# Nanobody variants against Gallaecimonas YfcL

The target is the YfcL protein from Gallaecimonas, or possibly one domain of it.

Target sequence: MAYQQFLDNIQTQLDDLVVTGSDDDLFASGYLQGHVSLSAGQYELEETEPQVAELKVRVKASLNKAIEAGELNPQDQALVVGLWERVSQ

Starting nanobody (VHH), numbered sequentially like the target: QVQLQESGGGLVQAGGSLRLSCAASGRTFSTFAVGWFRQAPGKEREFVAAVQLVRGRTYYADSVKGRFTISRDNAKNTVFLQMNSLKPEDTAVYYCAGNNYFFDLTNPEFYAYWGKGTQVTVSS

Co-folded model of the target and the binder:
Amino acid sequence: MAYQQFLDNIQTQLDDLVVTGSDDDLFASGYLQGHVSLSAGQYELEETEPQVAELKVRVKASLNKAIEAGELNPQDQALVVGLWERVSQ
Amino acid sequence: QVQLQESGGGLVQAGGSLRLSCAASGRTFSTFAVGWFRQAPGKEREFVAAVQLVRGRTYYADSVKGRFTISRDNAKNTVFLQMNSLKPEDTAVYYCAGNNYFFDLTNPEFYAYWGKGTQVTVSS
């Protein structure tokens, strides 16, 4: 229950940015949505009782791996990380 | 539902050029990236090129770098692959695909939407 509500809340916030946001918002929300969806999908295959705290760890690890691989310039990195901090409350 | 449609394939002599198009119908290219992949008979589908749709960043396989150029229409529903200096080894079915996220643009498993493919044949 709490886990799925957490995901739904993130999805709603990211969807809103795709519709109403700037180009920076569109990029950051679309980028982050991919990492969240991939991390949640893999986690749910492994775990019958998924937890918000573990999902956050997985999403952060996924983002960090992409950043270490050079996928984002510094400005885009700041946008994505900032958005994650905002929506993952 | 997003549907992708490739066009522009055909038969061309080595050293020639072709321009492939990838058009979306239904919903727009609101996804992260569009990629081109190709598959020759008996081989696995391989990455060719991708463009990130919001920032315009482009990515190329080493085998096509300097010869192929990926671009997009600013009005937005079409991505192009300009293929110059074509070689017989470029012969394949070319697919366009849409990615829901910007993570590993060379991996076809991460693309959610696929076209049906267009044949490119390069004769010597």

All structures and outcomes here are computed predictions, and none rests on a measurement of binding.

## 1. R57P and F102A

The first variant swaps binder R57 in CDR2, which forms a salt bridge with target D76, and binder F102 in CDR3, which rests against target Y31. Relative to its parent, the starting design, it is predicted to be damaging. No reliable binding arrangement emerges, and the parent is kept. Loss of the charge, loss of the ring or proline's backbone constraint could each be responsible.

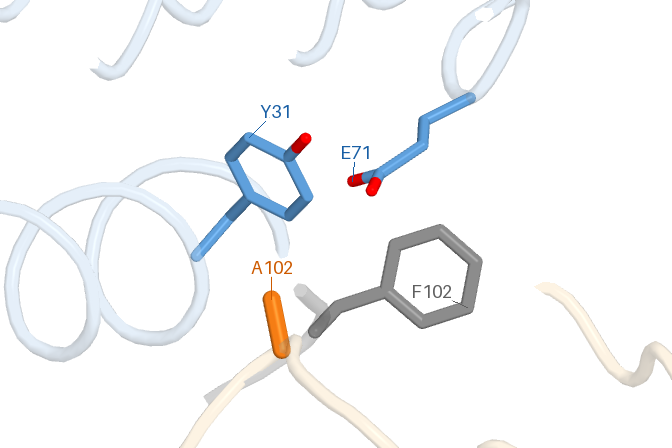
Binder swap F102A near target Y31 and E71, with the old side chain gray, the new one orange and target residues blue. Only one of the repeated predictions is pictured each time, with dashes for its possible hydrogen bonds; a bond that most other predictions lack is treated as absent in the text.

## 2. R55K and Y101D

Binder R55 forms salt bridges with target D24 and D76 and lies against target F27, while binder Y101 touches target G34. Replacing them with lysine and aspartate is predicted to be damaging. The binder's placement becomes uncertain, and neither swap is retained. Lysine keeps the charge but may span the acids less well than arginine's broad guanidinium group. The added aspartate may also suit this acidic target poorly.

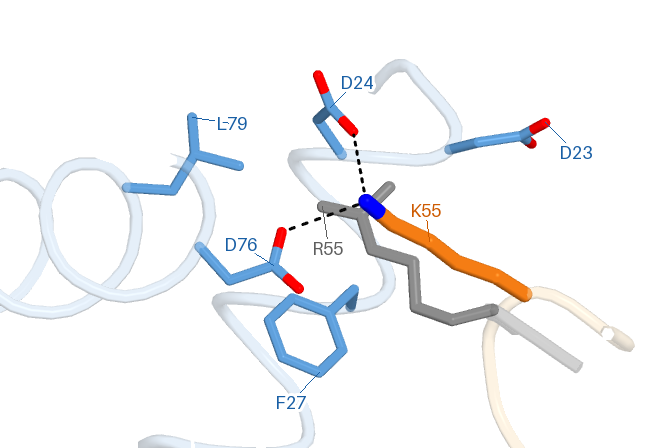
Binder swap R55K among target D23, D24, F27, D76 and L79.

## 3. F32Y and F102R

This variant adds a hydroxyl to binder F32 in CDR1, which covers target G30, and puts arginine in place of binder F102, beside target Y31. The prediction is that the pair is damaging, so the parent stands. The modelled complex is too uncertain to assign contacts. Both swaps bring polar groups into hydrophobic contacts, which may be costly at either site.

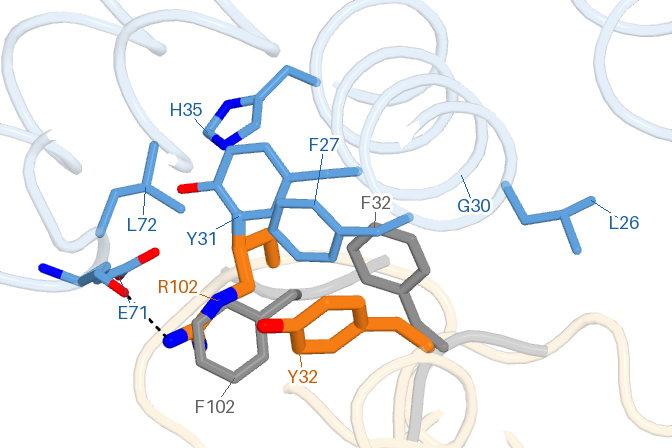
Binder swaps F32Y and F102R, with target residues including F27, G30, Y31 and E71.

## 4. D104G

Binder D104 in CDR3, which only grazes target E71, becomes glycine. This swap is predicted to be damaging and is dropped. The variant has no dependable pose, a result that so marginal a contact does not explain. One possibility is that glycine loosens the loop that presents the neighbouring aromatic residues.

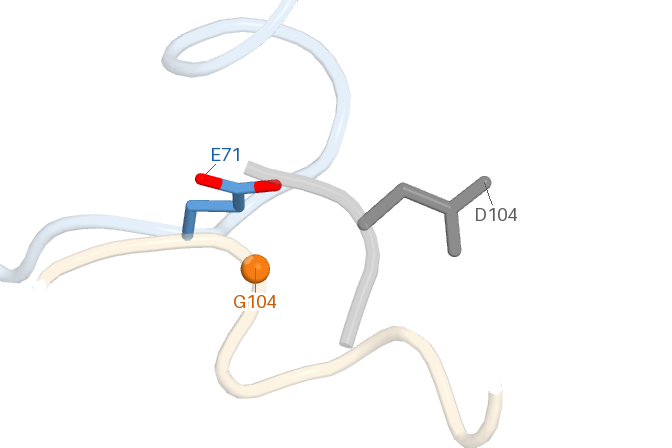
Binder swap D104G beside target E71.

## 5. F32H and F103Y

Histidine replaces binder F32, which sits over target G30, and tyrosine replaces binder F103 in CDR3, which leans on target H35 and L38. Together they are predicted to be damaging. The binder cannot be placed with confidence, and the parent remains. Both positions stay aromatic but become more polar, suggesting that a ring alone is insufficient at one or both.

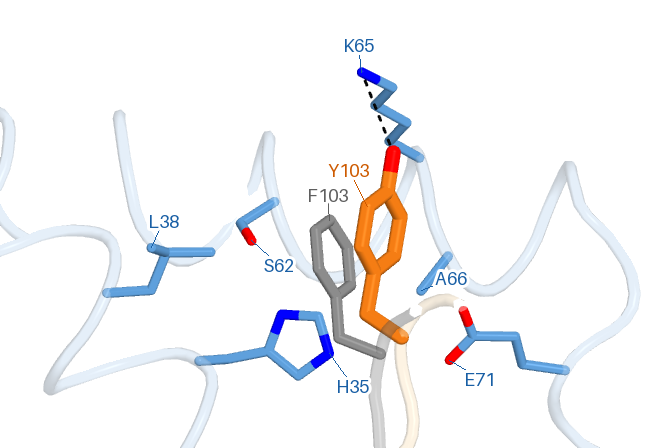
Binder swap F103Y, with target residues including H35, L38 and E71.

## 6. F102R

Here binder F102, the neighbour of target Y31, becomes arginine with no accompanying swap. The change is predicted to be damaging and is not carried forward. Although the model offers no trustworthy contacts, this swap alone could account for the outcome of variant 3. A flexible, charged side chain is probably a poor substitute for a phenyl ring against the target tyrosine.

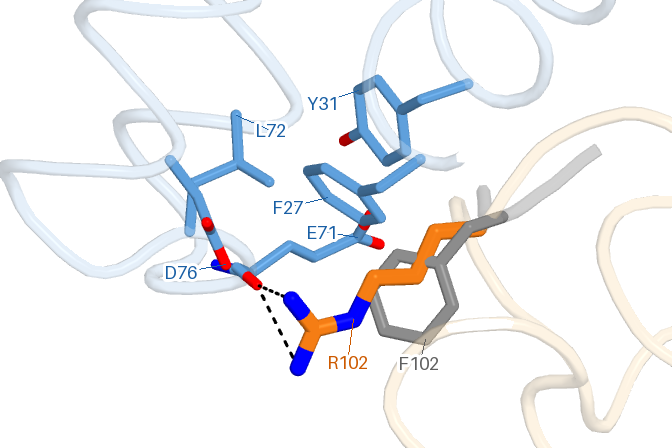
Binder swap F102R among target F27, Y31, E71, L72 and D76.

## 7. R55M and Y101T

Binder R55, which pairs with target D24 and D76 and contacts target F27, becomes methionine. Binder Y101, next to target G34, becomes threonine. The combination is predicted to be damaging, leaving the parent unchanged. No clear docking arrangement is found. Methionine is long but cannot form salt bridges, a plausible cause, although the two swaps are not separated.

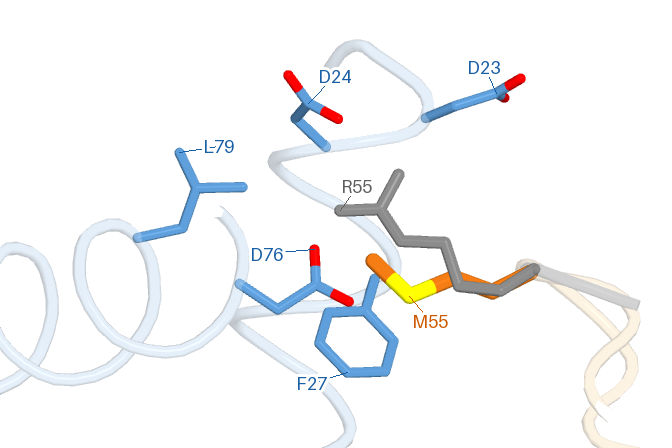
Binder swap R55M, overlaid on the parent's pose, near target D23, D24, F27, D76 and L79.

## 8. F102L and F103R

Two adjacent binder rings are replaced: F102, which meets target Y31, and F103, which meets target H35 and L38. A damaging effect is predicted, and the variant is set aside. Its position on the target is unresolved. Leucine lacks a flat aromatic face and arginine puts a charge where a ring met a target leucine, so either could disrupt CDR3 packing.

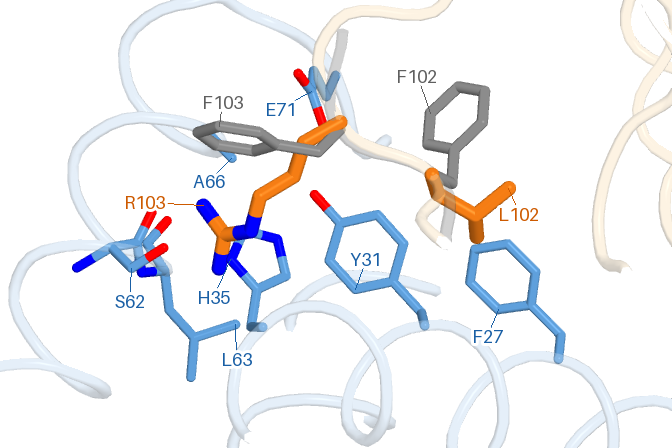
Binder swaps F102L and F103R, overlaid on the parent's pose, with target residues including F27, Y31, H35 and E71.

## 9. S30R and R57W

Binder S30 in CDR1, which has no consistent target contact, becomes arginine. Binder R57, the salt-bridge partner of target D76, becomes tryptophan. The variant is predicted to be strongly advantageous and becomes the parent.

Binder R30 now reaches target V18, and binder W57 lies against target F27. The salt bridge from position 57 is thus dispensable in this combination. A broad indole may be more useful beside the target's aromatic surface, but the gain could come from either new contact or both.

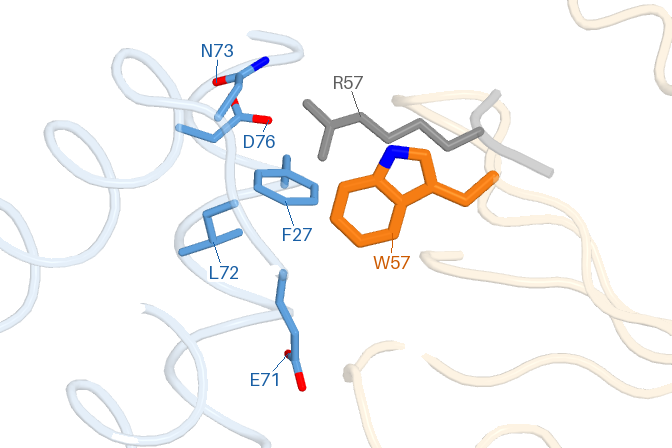
Binder swap R57W near target F27, E71, L72, N73 and D76.

## 10. Q52N and F102V

In the new parent, binder Q52 in CDR2 touches target F27. Binder F102 contacts target Y31 and shares a backbone hydrogen bond with target G30. Shortening both side chains is predicted to be strongly damaging, and the parent is kept.

Binder N52 scarcely reaches target F27. Binder V102 touches target F27 and Y31 but lacks the hydrogen bond. Valine's branching close to the backbone may shift the loop, and the shorter reach of asparagine may also contribute.

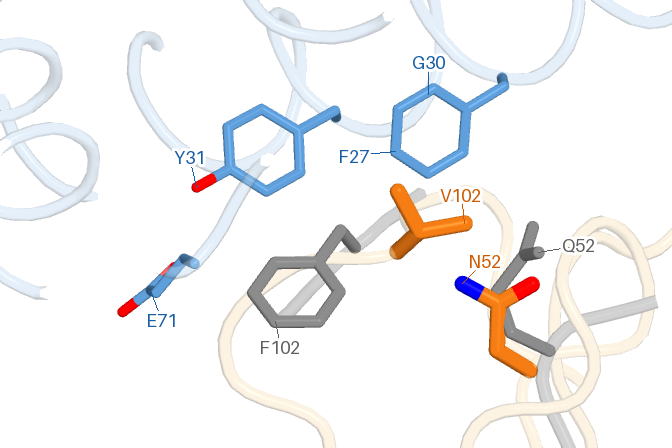
Binder swaps Q52N and F102V beside target F27, G30, Y31 and E71.

## 11. R30F and F102Y

Phenylalanine replaces binder R30, which contacts target V18. Tyrosine replaces binder F102, which engages target Y31 and the backbone of target G30. The pair is predicted to be tolerated, with essentially no change, so the parent stays.

Binder F30 makes no lasting contact, whereas binder Y102 preserves the old interactions and adds packing and a hydrogen bond with target E71. A gain at one site may offset a loss at the other, or both may be nearly neutral.

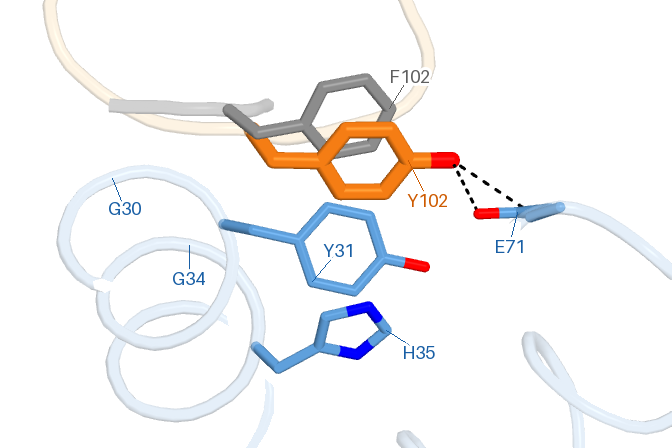
Binder swap F102Y among target G30, Y31, G34, H35 and E71.

## 12. F29A and V54N

Binder F29 in CDR1 has no stable target contact and becomes alanine. Binder V54 in CDR2, which sits against target D23, L26 and F27, becomes asparagine. These swaps are predicted to be advantageous, and both pass into the parent.

Binder N54 hydrogen-bonds to target D23 while still touching L26 and F27, and binder A29 just brushes target V18 and L26. Salt bridges also appear from binder R30 to target D15 and from binder framework residue K76 to target D23. An amide probably suits the acidic neighbour better than valine does, and removing the ring may let CDR1 settle differently. Neither effect is isolated.

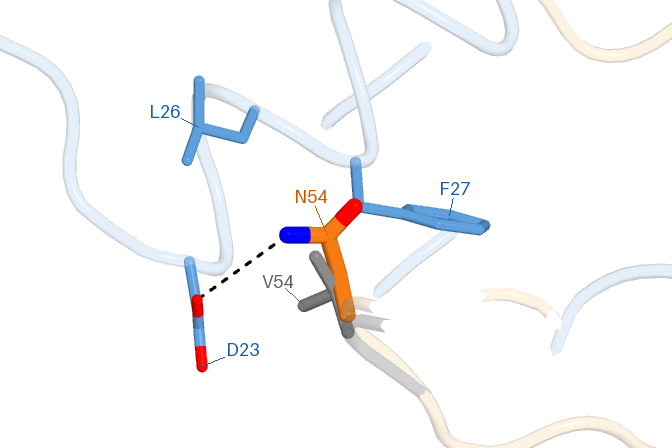
Binder swap V54N beside target D23, L26 and F27.

## 13. W57D

Binder W57, which lies against target F27 and L72 in this parent, becomes aspartate. The swap is predicted to be severely damaging, so tryptophan stays. No credible pose remains. Aspartate probably fails on two counts, removing a large hydrophobic surface and placing a negative charge near target D76.

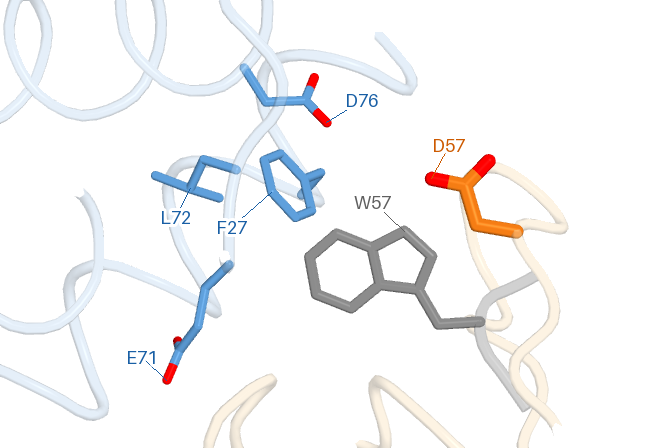
Binder swap W57D near target F27, E71, L72 and D76.

## 14. R30Y and N54A

Binder R30, which pairs with target D15 and touches V18, becomes tyrosine. Binder N54, which hydrogen-bonds to target D23 and touches L26 and F27, becomes alanine. The result is predicted to be damaging, and the parent is retained.

Binder Y30 keeps only the contact with target V18, and binder A54 only that with target F27. Losing the polar links to the target's aspartates is a likely cause, though each swap's share is unknown.

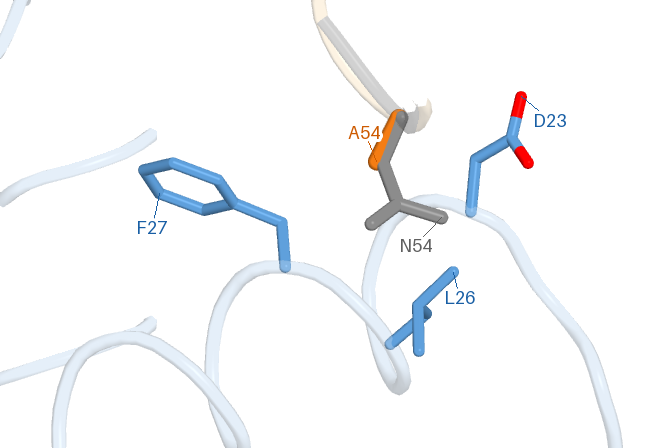
Binder swap N54A beside target D23, L26 and F27.

## 15. Y101A

In the current parent, binder Y101 hydrogen-bonds to target Q11 and rests on target Q33. Trimming it to alanine is predicted to be advantageous, and this variant becomes the parent.

Binder A101 still touches target Q33 but loses the hydrogen bond, so the contacts do not explain the gain. A small side chain may let CDR3 seat more easily. The result also hints that losing binder R55 mattered in variants 2 and 7, although those had a different parent and other residues at position 101.

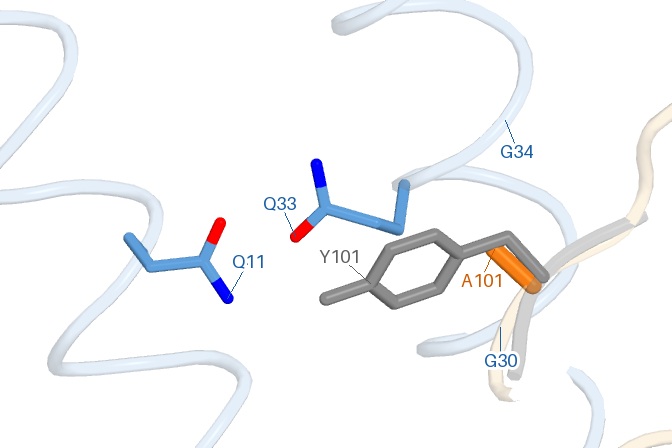
Binder swap Y101A near target Q11, G30, Q33 and G34.

## 16. R30K and Q52H

Lysine replaces binder R30, which forms a salt bridge with target D15 and contacts V18. Histidine replaces binder Q52, next to target F27. This pair is predicted to be strongly damaging and is discarded. The binder's orientation is no longer well defined. A rigid imidazole may fit poorly against target F27, or lysine may not reproduce arginine's geometry. Since position 30 accepts phenylalanine in variant 11, suspicion falls tentatively on position 52.

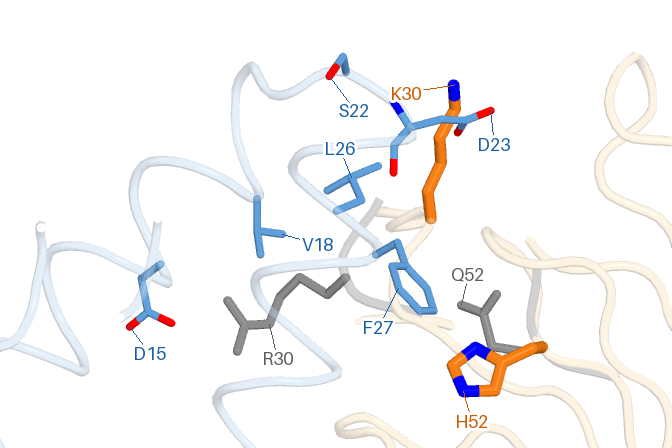
Binder swaps R30K and Q52H, overlaid on the parent's pose, with target residues including D15, V18 and F27.

## 17. R55E

Binder R55, which bridges target D24 and D76 and lies along target F27, becomes glutamate. The charge reversal is predicted to be severely damaging, and the parent is kept. The model cannot place this variant reliably. Glutamate probably turns attraction to the target aspartates into repulsion. Together with the lysine and methionine variants, this is consistent with a need for both the charge and the shape of arginine.

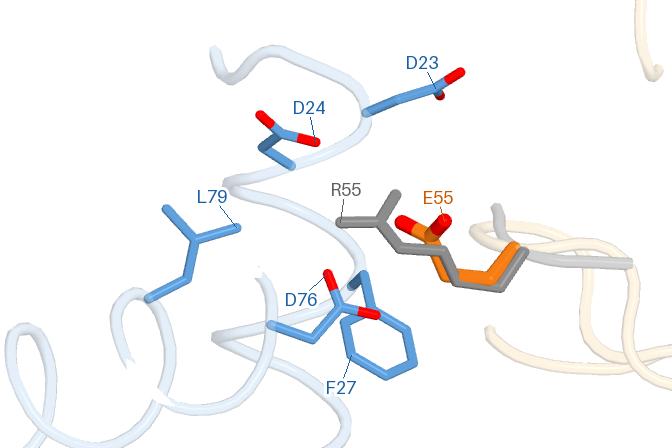
Binder swap R55E, overlaid on the parent's pose, near target D23, D24, F27, D76 and L79.

## Final design and predicted preferences

The best design overall is variant 15, which carries F29A, S30R, V54N, R57W and Y101A. Together these swaps are predicted to be strongly advantageous over the start, and the interface is modelled with confidence.

Final sequence: QVQLQESGGGLVQAGGSLRLSCAASGRTARTFAVGWFRQAPGKEREFVAAVQLNRGWTYYADSVKGRFTISRDNAKNTVFLQMNSLKPEDTAVYYCAGNNAFFDLTNPEFYAYWGKGTQVTVSS

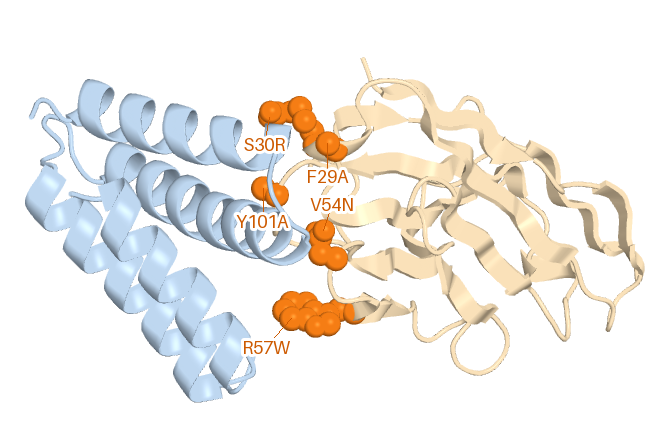
The whole final complex, with the target pale blue, the binder pale orange and side chains that differ from the start as orange spheres.

The predictions favor a binder that covers target F27, G30 and Y31 with mostly aromatic side chains. Binder F32, W57 and F102 fill this role, with Q52 also against target F27 and binder F103 extending the contact to target G34, S37 and L38. Binder position 102 keeps its backbone hydrogen bond to target G30 as phenylalanine or tyrosine, while position 101 does better as alanine than as tyrosine.

Around this patch, the predictions favor positive or hydrogen-bonding partners for the target's aspartates: binder R55 for target D24 and D76, binder R30 for target D15, and binder N54 and K76 for target D23.

Single swaps argue against an acid at binder position 55 or 57, arginine at 102 and glycine at 104. Less certainly, because the evidence comes from paired swaps, the predictions also favor keeping binder Q52, avoiding more polar replacements for binder F32 and F103, and avoiding smaller aliphatic side chains at binder position 102.